An aspartate at the start of a strand, just past a proline-glycine loop, is the landmark of this site. It belongs to a Streptomyces protein with a bifunctional DNA primase/polymerase N-terminal domain, and the design facing it is a 93-residue minibinder. Every structure and binding outcome here is computed, and none has been measured.

Target sequence: MNRHASDTPASDVTPAGADWLASASPFPRSVHALWSQRPAAPAVLPCGGAFDVVSFPALPGRRVLELLWAQGAGSGPAAAVRDRTLLFAAPGTAARLPALLSWEEWRPGLPPALCHGPGDAVMLPPVYGRHEGAGAGAARWLVAPEVRFPWLPGPKELLWGCVRAAVAAPEYRFSISGGRVLRSSTSTGAVSSVG

Starting binder: MDLRLEDAEKFLSILEALKNYLVEEGDTTYVKVMEKNIKRVKAYIEVKKKGEKPSPVMTARVSNILYVIAHFLLQQGPPADIVDLDFLLRLSR

Here is the predicted structure of the unmutated complex.
């Protein structure tokens, strides 16, 4: 069965997904109105209510996303915004994930995470349209919200993804002993200490 | 993206003005956002005043704040009479 051939919408976000995003604001109707007036403009939404957001540098974040899909529980919505990958997370994640990651800081290659929760806001790709002026590199959805109440990964799922990304990184395969790092792609027999 | 001290101080003054505007508008959610952002930018400024380099996390957070504020103002319509939006857009590039 062919999917609908004319179903390449101007926006990646469905109406139900837009309703979910708008629910992050105390004024959802006003947010929808603003999006309607300028459908190609990026959105700004507060975190802590409908979702938290975990931000990574672009490549480490893409690796986390890929591992969540390939081997983990999957992801919630995700976006590429400038040089960052944004993963939407269950509310409360920003309060817990940094402490959990601090216990893993000895791992070389651990993706650096910047967590956004209550009192934070994030810039997101356009909700009603596509970003016109900056092209593909400015802001786009990697996994667009499609439902009113999406499942969102919590601290455990995101910690797992970060640790898995670190284990796969070339730096990790050299050594993890004593905070020392050996390069994963060498077998020279020489060991260097960083500490 | 590393800000000059002069630019960070100008950005701080813009955040404080925007906070005062949002208090008058009754937007308690974004007042809390501005309060938290002001604390973060003040901490960034203090590190730079000591002649030290802000950490990568600190720098990434200030960069996010710049980008969010510039686009918050665009989302809310043309509030150009409150803040220098061209300055913010240049910094957030």
């Amino acid at each position: 069965m062919n999917r609908h051939a004319s179903d390449t919408p101007a926006s990646d976000v469905t109406p139900a997904g837009a309703d979910w995003l708008a629910s992050a604001s105390p004024f959802p109707r006003s947010v929808h109105a603003l999006w309607s007036q300028r459908p190609a403009a990026p959105a700004v939404l507060p975190c802590g209510g409908a979702f938290d957001v975990v931000s990574f540098p672009a490549l480490p974040g893409r690796r986390v996303l890929e591992l969540l899909w390939a081997q983990g529980a999957g992801s919630g919505p995700a976006a590429a915004v400038r040089d960052r990958t944004l993963l939407f997370a269950a509310p409360g994640t920003a309060a817990r994930l940094p402490a959990l990651l601090s216990w893993e800081e000895w791992r070389p290659g651990l993706p650096p995470a910047l967590c956004h929760g209550p009192g934070d806001a994030v810039m997101l790709p356009p909700v009603y349209g596509r970003h016109e002026g900056a092209g593909a590199g400015a802001a786009r959805w990697l996994v667009a919200p499609e439902v009113r109440f999406p499942w969102l990964p919590g601290p455990k799922e995101l910690l797992w993804g970060c640790v898995r990304a670190a284990v796969a990184a070339p730096e990790y395969r050299f050594s993890i002993s004593g905070g020392r790092v050996l390069r994963s792609s060498t077998s020279t027999g020489a060991v260097s200490s960083v500490g | 993206m590393d800000l000059r001290l002069e630019d960070a101080e100008k950005f701080l003054s813009i955040l404080e003005a925007l906070k005062n505007y949002l208090v008058e508008e009754g937007d308690t959610t974004y007042v809390k956002v501005m309060e938290k952002n002001i604390k973060r930018v003040k901490a960034y400024i203090e590190v730079k005043k000591k002649g030290e380099k802000p950490s990568p996390v600190m720098t990434a957070r200030v960069s996010n704040i710049l980008y969010v504020i510039a686009h918050f103002l665009l989302q809310q319509g043309p509030p150009a009479d409150i803040v220098d939006l061209d300055f913010l857009l240049r910094l957030s590039r």

That aspartate is target D120. At the start, binder helix 2 forms salt bridges to it through K36 and R40, while helix 3 lies across the target strands carrying V44, L114 to H116 and A121 to M123. The binder's C-terminal end reaches target R82. Each mutant is built on the working design, the best so far, and compared with it. All substitutions are in the binder.

V33T + A60V is predicted to impair binding severely. V33 in helix 2 sits against target G119, and A60 in helix 3 grazes target R84 and L114. The mutant has no reliable pose, so there are no new contacts to read. A hydroxyl at 33 or extra bulk at 60 might disturb the fit, but the two can't be separated.

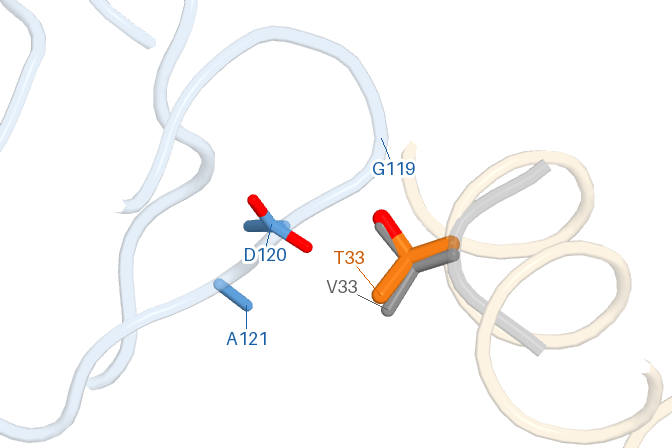
V33T near target G119, D120 and A121, with the old side chain gray, the new one orange and the target's residues blue. Only one of the repeated predictions is pictured each time, with dashes for its possible hydrogen bonds; a bond that most other predictions lack is treated as absent in the text.

With R40K + F72H + Q75H + R93L, predicted binding is also far weaker. The original residues supply a salt bridge to target D120 (R40), packing on V44 (F72), contact with L34 and a hydrogen bond to the V44 backbone (Q75), and a backbone hydrogen bond to R82 (R93). Again the model cannot place the binder with confidence. Histidine may suit the greasy V44 surface less well than phenylalanine, though any of the substitutions could be responsible.

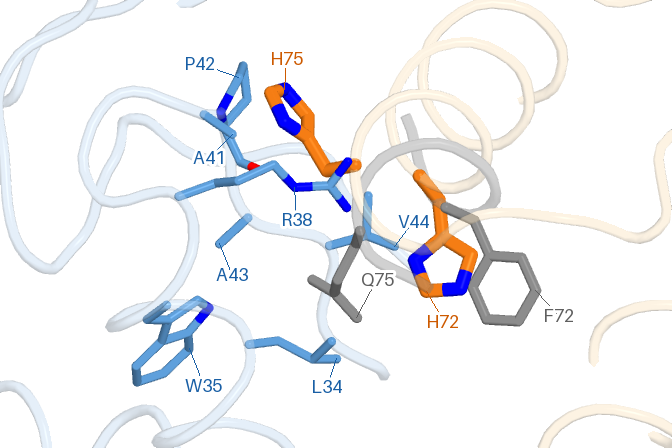
Q75H and F72H, laid onto the earlier design's pose, near target L34, R38, P42 and V44.

M1Q + L74A is predicted to impair binding. Position 1 has no lasting target contact either way. L74 in helix 3 hydrogen-bonds through its backbone to target R38, which A74 only brushes. Binder N64 also loses its bond to the target A121 backbone, while Q75 gains one to that of P42. Alanine has the same backbone groups as leucine, so the larger side chain may help position the helix.

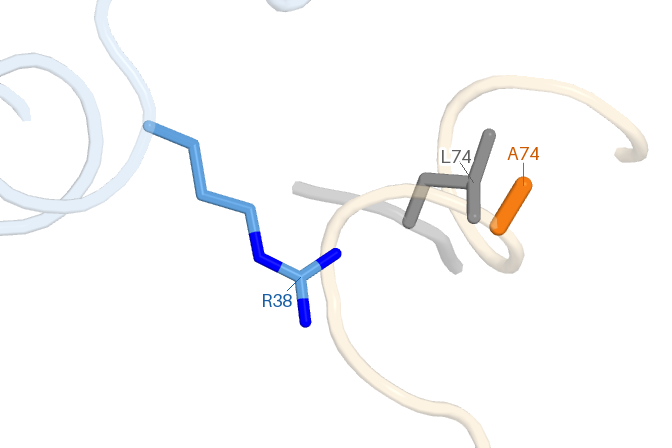
L74A beside target R38.

K32R + Y67Q is predicted to improve binding. Position 32 in helix 2 only skims target G119 with either residue. In helix 3, Y67 packs against target V81, R82 and M123, whereas Q67 keeps just R82, and binder F72 slips off target V44. A flexible polar side chain may sit more comfortably by the arginine, but the contacts don't explain the gain. Both substitutions enter the working design.

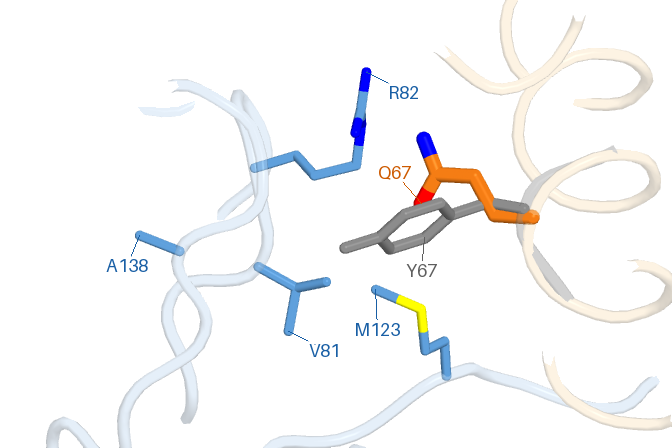
Y67Q among target V81, R82, M123 and A138.

For V57N + R61Y + Q67Y + V68I, all in helix 3, the prediction is sharply impaired binding. N57 packs more closely on target L114, and Y67 regains M123. Y61 rests on target L114 and H116 and keeps the hydrogen bond to the C115 backbone, but gives up the arginine's hydrogen bond to H116 and salt bridge to D120. I68 holds target V122 but loses A121, and binder N64 lets go of H116 and A121. Despite some new contacts elsewhere, the middle of the helix seems less well seated.

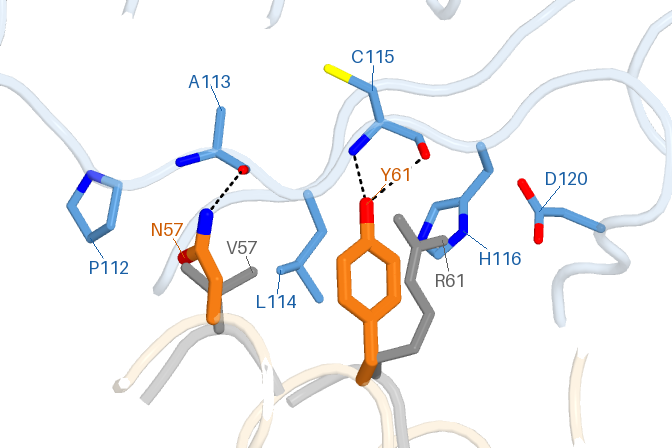
R61Y and V57N beside target L114, C115, H116 and D120.

R61Y + N64E + Q75N + S92A is predicted to improve binding. Y61 makes the same trade as before, so the tyrosine can be accommodated. N64 touches target H116 and bonds to the A121 backbone, while E64 hydrogen-bonds to S55 and H116, forms a salt bridge with R84 and packs on L114. An acid among these hydrogen-bond donors is a plausible source of the gain, though it isn't tested alone.

The shorter N75 bonds to the backbone of target P42 instead of V44, and A92 in helix 4 loses the backbone bond to R82. Binder A60, V68 and F72 pick up packing on target L114, M123 and V44, respectively. All four substitutions join the working design.

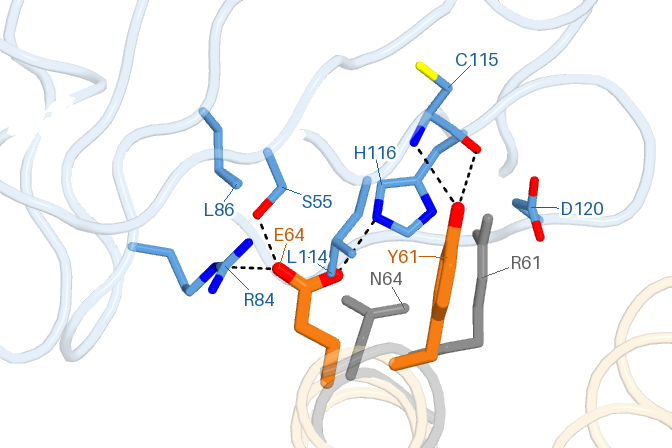
N64E and R61Y with target S55, R84, L114, H116 and D120.

R40M + A60S + V68I + H71N is predicted to impair binding badly. Uncharged M40 cannot pair with target D120, and binder K36 loses its bond to the P118 backbone. S60 leaves target L114, I68 loses M123, and N71 loses P42. Both helices give up contacts, so blame is hard to assign. Still, isoleucine at 68 again touches less of the target strand than valine, suggesting that the extra carbon fits poorly.

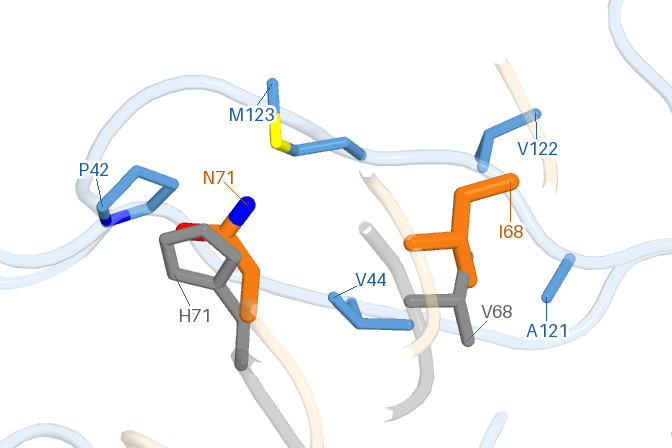
V68I and H71N facing target P42, V44 and A121 to M123.

V31T + R93S leaves predicted binding about the same. Position 31 in helix 2 has no stable target contact, and terminal residue 93 only grazes target R82 as either arginine or serine. Binder Y30 gains a bond to the target V44 backbone while V33 leaves G119. The working design stays as it is.

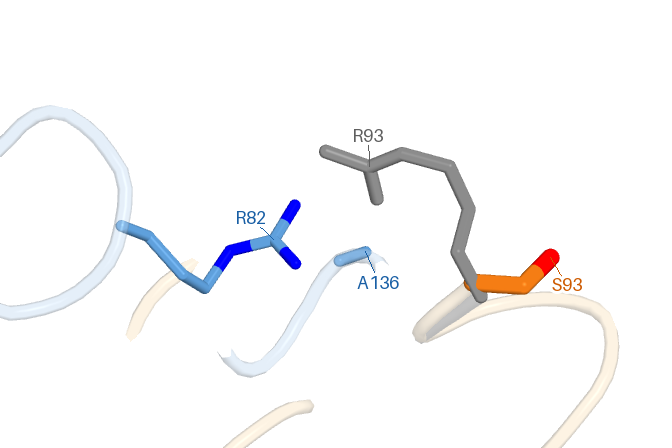
R93S near target R82 and A136.

I14T + H71A makes little difference to predicted binding. Position 14 in helix 1 is away from the target. H71 packs on target P42 and M123, and alanine retains only M123. Binder V33 again leaves G119, while Y30 gains packing on V44 and Q67 a hydrogen bond to R82. The histidine ring appears dispensable.

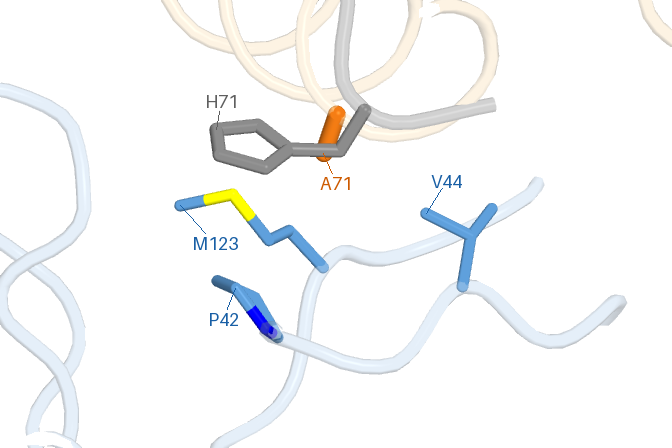
H71A opposite target P42, V44 and M123.

Predicted binding is essentially unchanged by R4S + R93S. Position 4, in the N-terminal loop, makes no lasting target contact, and S93 again just brushes target R82. Neither arginine seems to contribute much at the interface.

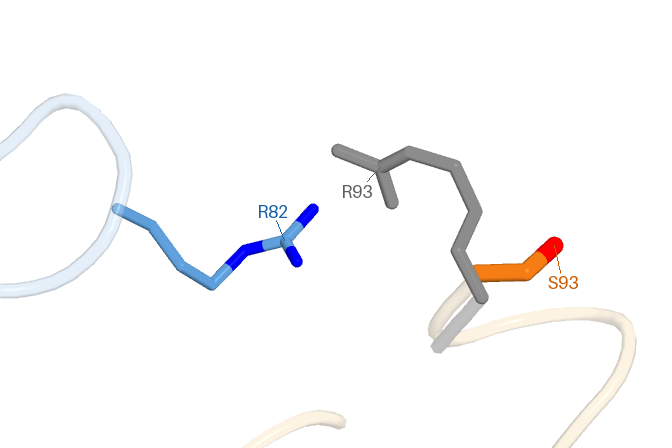
R93S next to target R82.

A60G + H71A likewise has no clear effect on predicted binding. Without the methyl group, position 60 only skims target L114. A71 keeps M123, and binder Q67 again bonds to R82. Trimming both side chains is tolerated, which suggests that their packing is secondary.

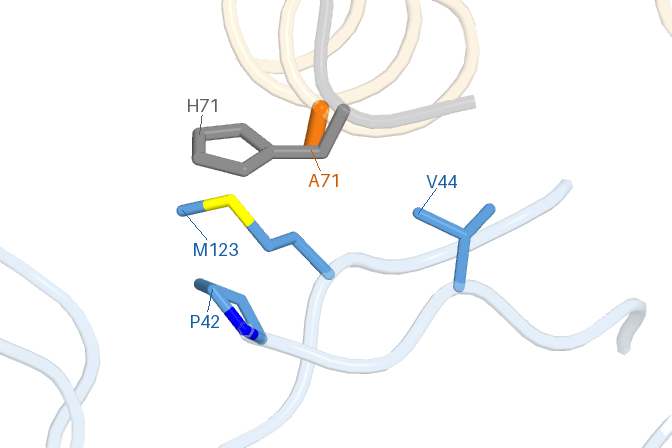
H71A with target P42, V44 and M123.

K36R + A60V + E64D + H71R is predicted to impair binding. R36 preserves the bond to the target P118 backbone and the D120 salt bridge, V60 still packs on L114, and R71 adds V44. D64, however, loses the glutamate's links to S55, H116 and R84, and binder Y61 loses its hold on C115 and H116. Aspartate has the same charge but is one carbon shorter, so reach is the likeliest problem.

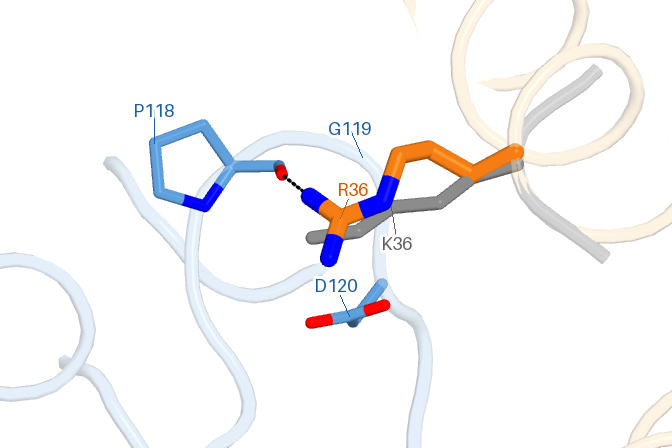
K36R against target P118, G119 and D120.

With I69T + H71A, predicted binding holds roughly level. Position 69 in helix 3 doesn't engage the target, and A71 behaves as before. Binder Y30 gains target V44 and Q67 bonds to R82, but T29 leaves P26, F72 leaves V44 and R40 loses its D120 salt bridge. The contacts don't show why this costs so little, and it cautions against calling that bridge essential.

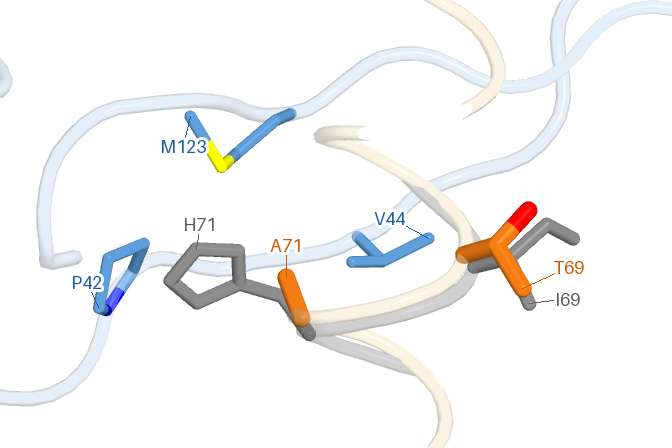
H71A and I69T, shown with target P42, V44 and M123.

R40M + V57Y + A60M + E64R is predicted to impair binding heavily. M40 again abandons target D120, and M60 only grazes R84 and L114. R64 loses the glutamate's polar network, as you might expect when a positive side chain replaces the partner of target R84. Binder K36 and Y61 also lose their bonds to the target backbone. Y57 reaches target L114, V191 and the S192 backbone, but these additions evidently don't compensate.

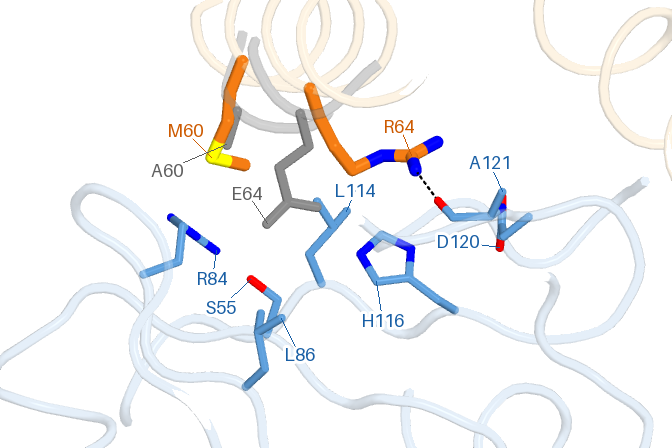
E64R and A60M near target S55, R84, L114 and H116.

Q67K + H71N + F72M + L74F is predicted to impair binding. N71 and M72 keep their predecessors' packing, but F74 loses target R38. K67 forms a salt bridge with target D83 while bringing its positive charge close to R82. Binder E64 ends up near the like-charged D83 and loses its S55 hydrogen bond and R84 salt bridge. One possible reading is that the new charge pair comes at the expense of a better one.

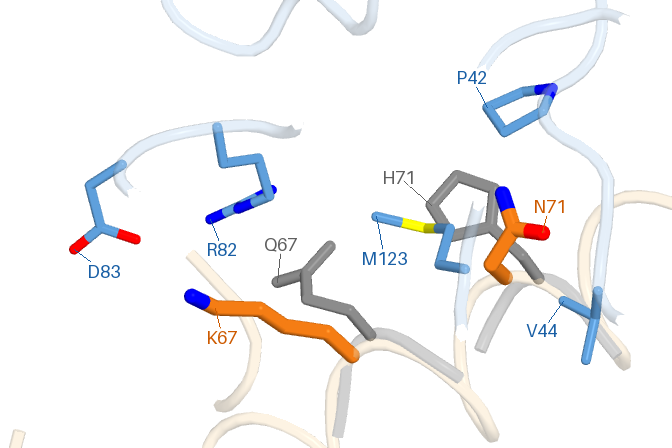
H71N and Q67K with target P42, R82, D83 and M123.

The best design overall is therefore the one carrying K32R + R61Y + N64E + Y67Q + Q75N + S92A. It is predicted to bind far better than the start, with a confidently modelled interface.

Final binder: MDLRLEDAEKFLSILEALKNYLVEEGDTTYVRVMEKNIKRVKAYIEVKKKGEKPSPVMTAYVSEILQVIAHFLLNQGPPADIVDLDFLLRLAR

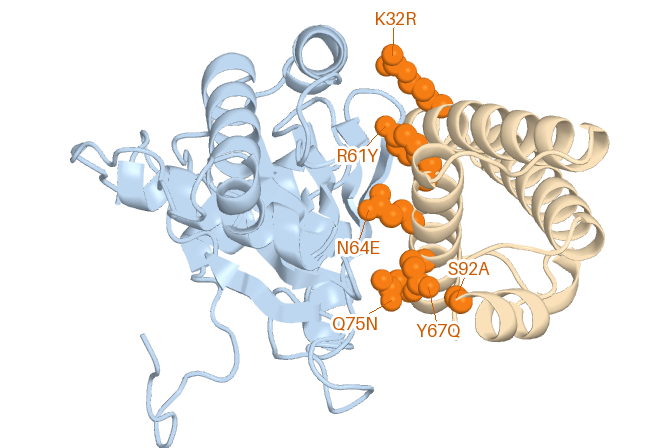
The whole final complex, with the target pale blue, the binder pale orange and the side chains that differ from the start as orange spheres.

The predictions favor a glutamate at binder position 64, long enough to reach target S55, R84 and H116, with Y61 alongside on L114 and H116. On helix 2 they favor the positive K36 and R40 facing target D120, with R32 and V33 against the P118-G119 loop. Along helix 3, the preferred set is a small residue at 60, neutral glutamine at 67 beside target R82, valine at 68 on A121 to M123, phenylalanine at 72 on V44, leucine at 74 by R38, and asparagine at 75 bonding to the P42 backbone.

Binder positions 4, 14, 31, 69 and 93 appear tolerant, and 71 can shrink to alanine. The substitutions to avoid are a shorter or positive side chain at 64, methionine at 40, isoleucine at 68, lysine at 67, more bulk at 60, and alanine or phenylalanine at 74. Each appears only in combination with others, so these warnings are inferences from the modelled complexes.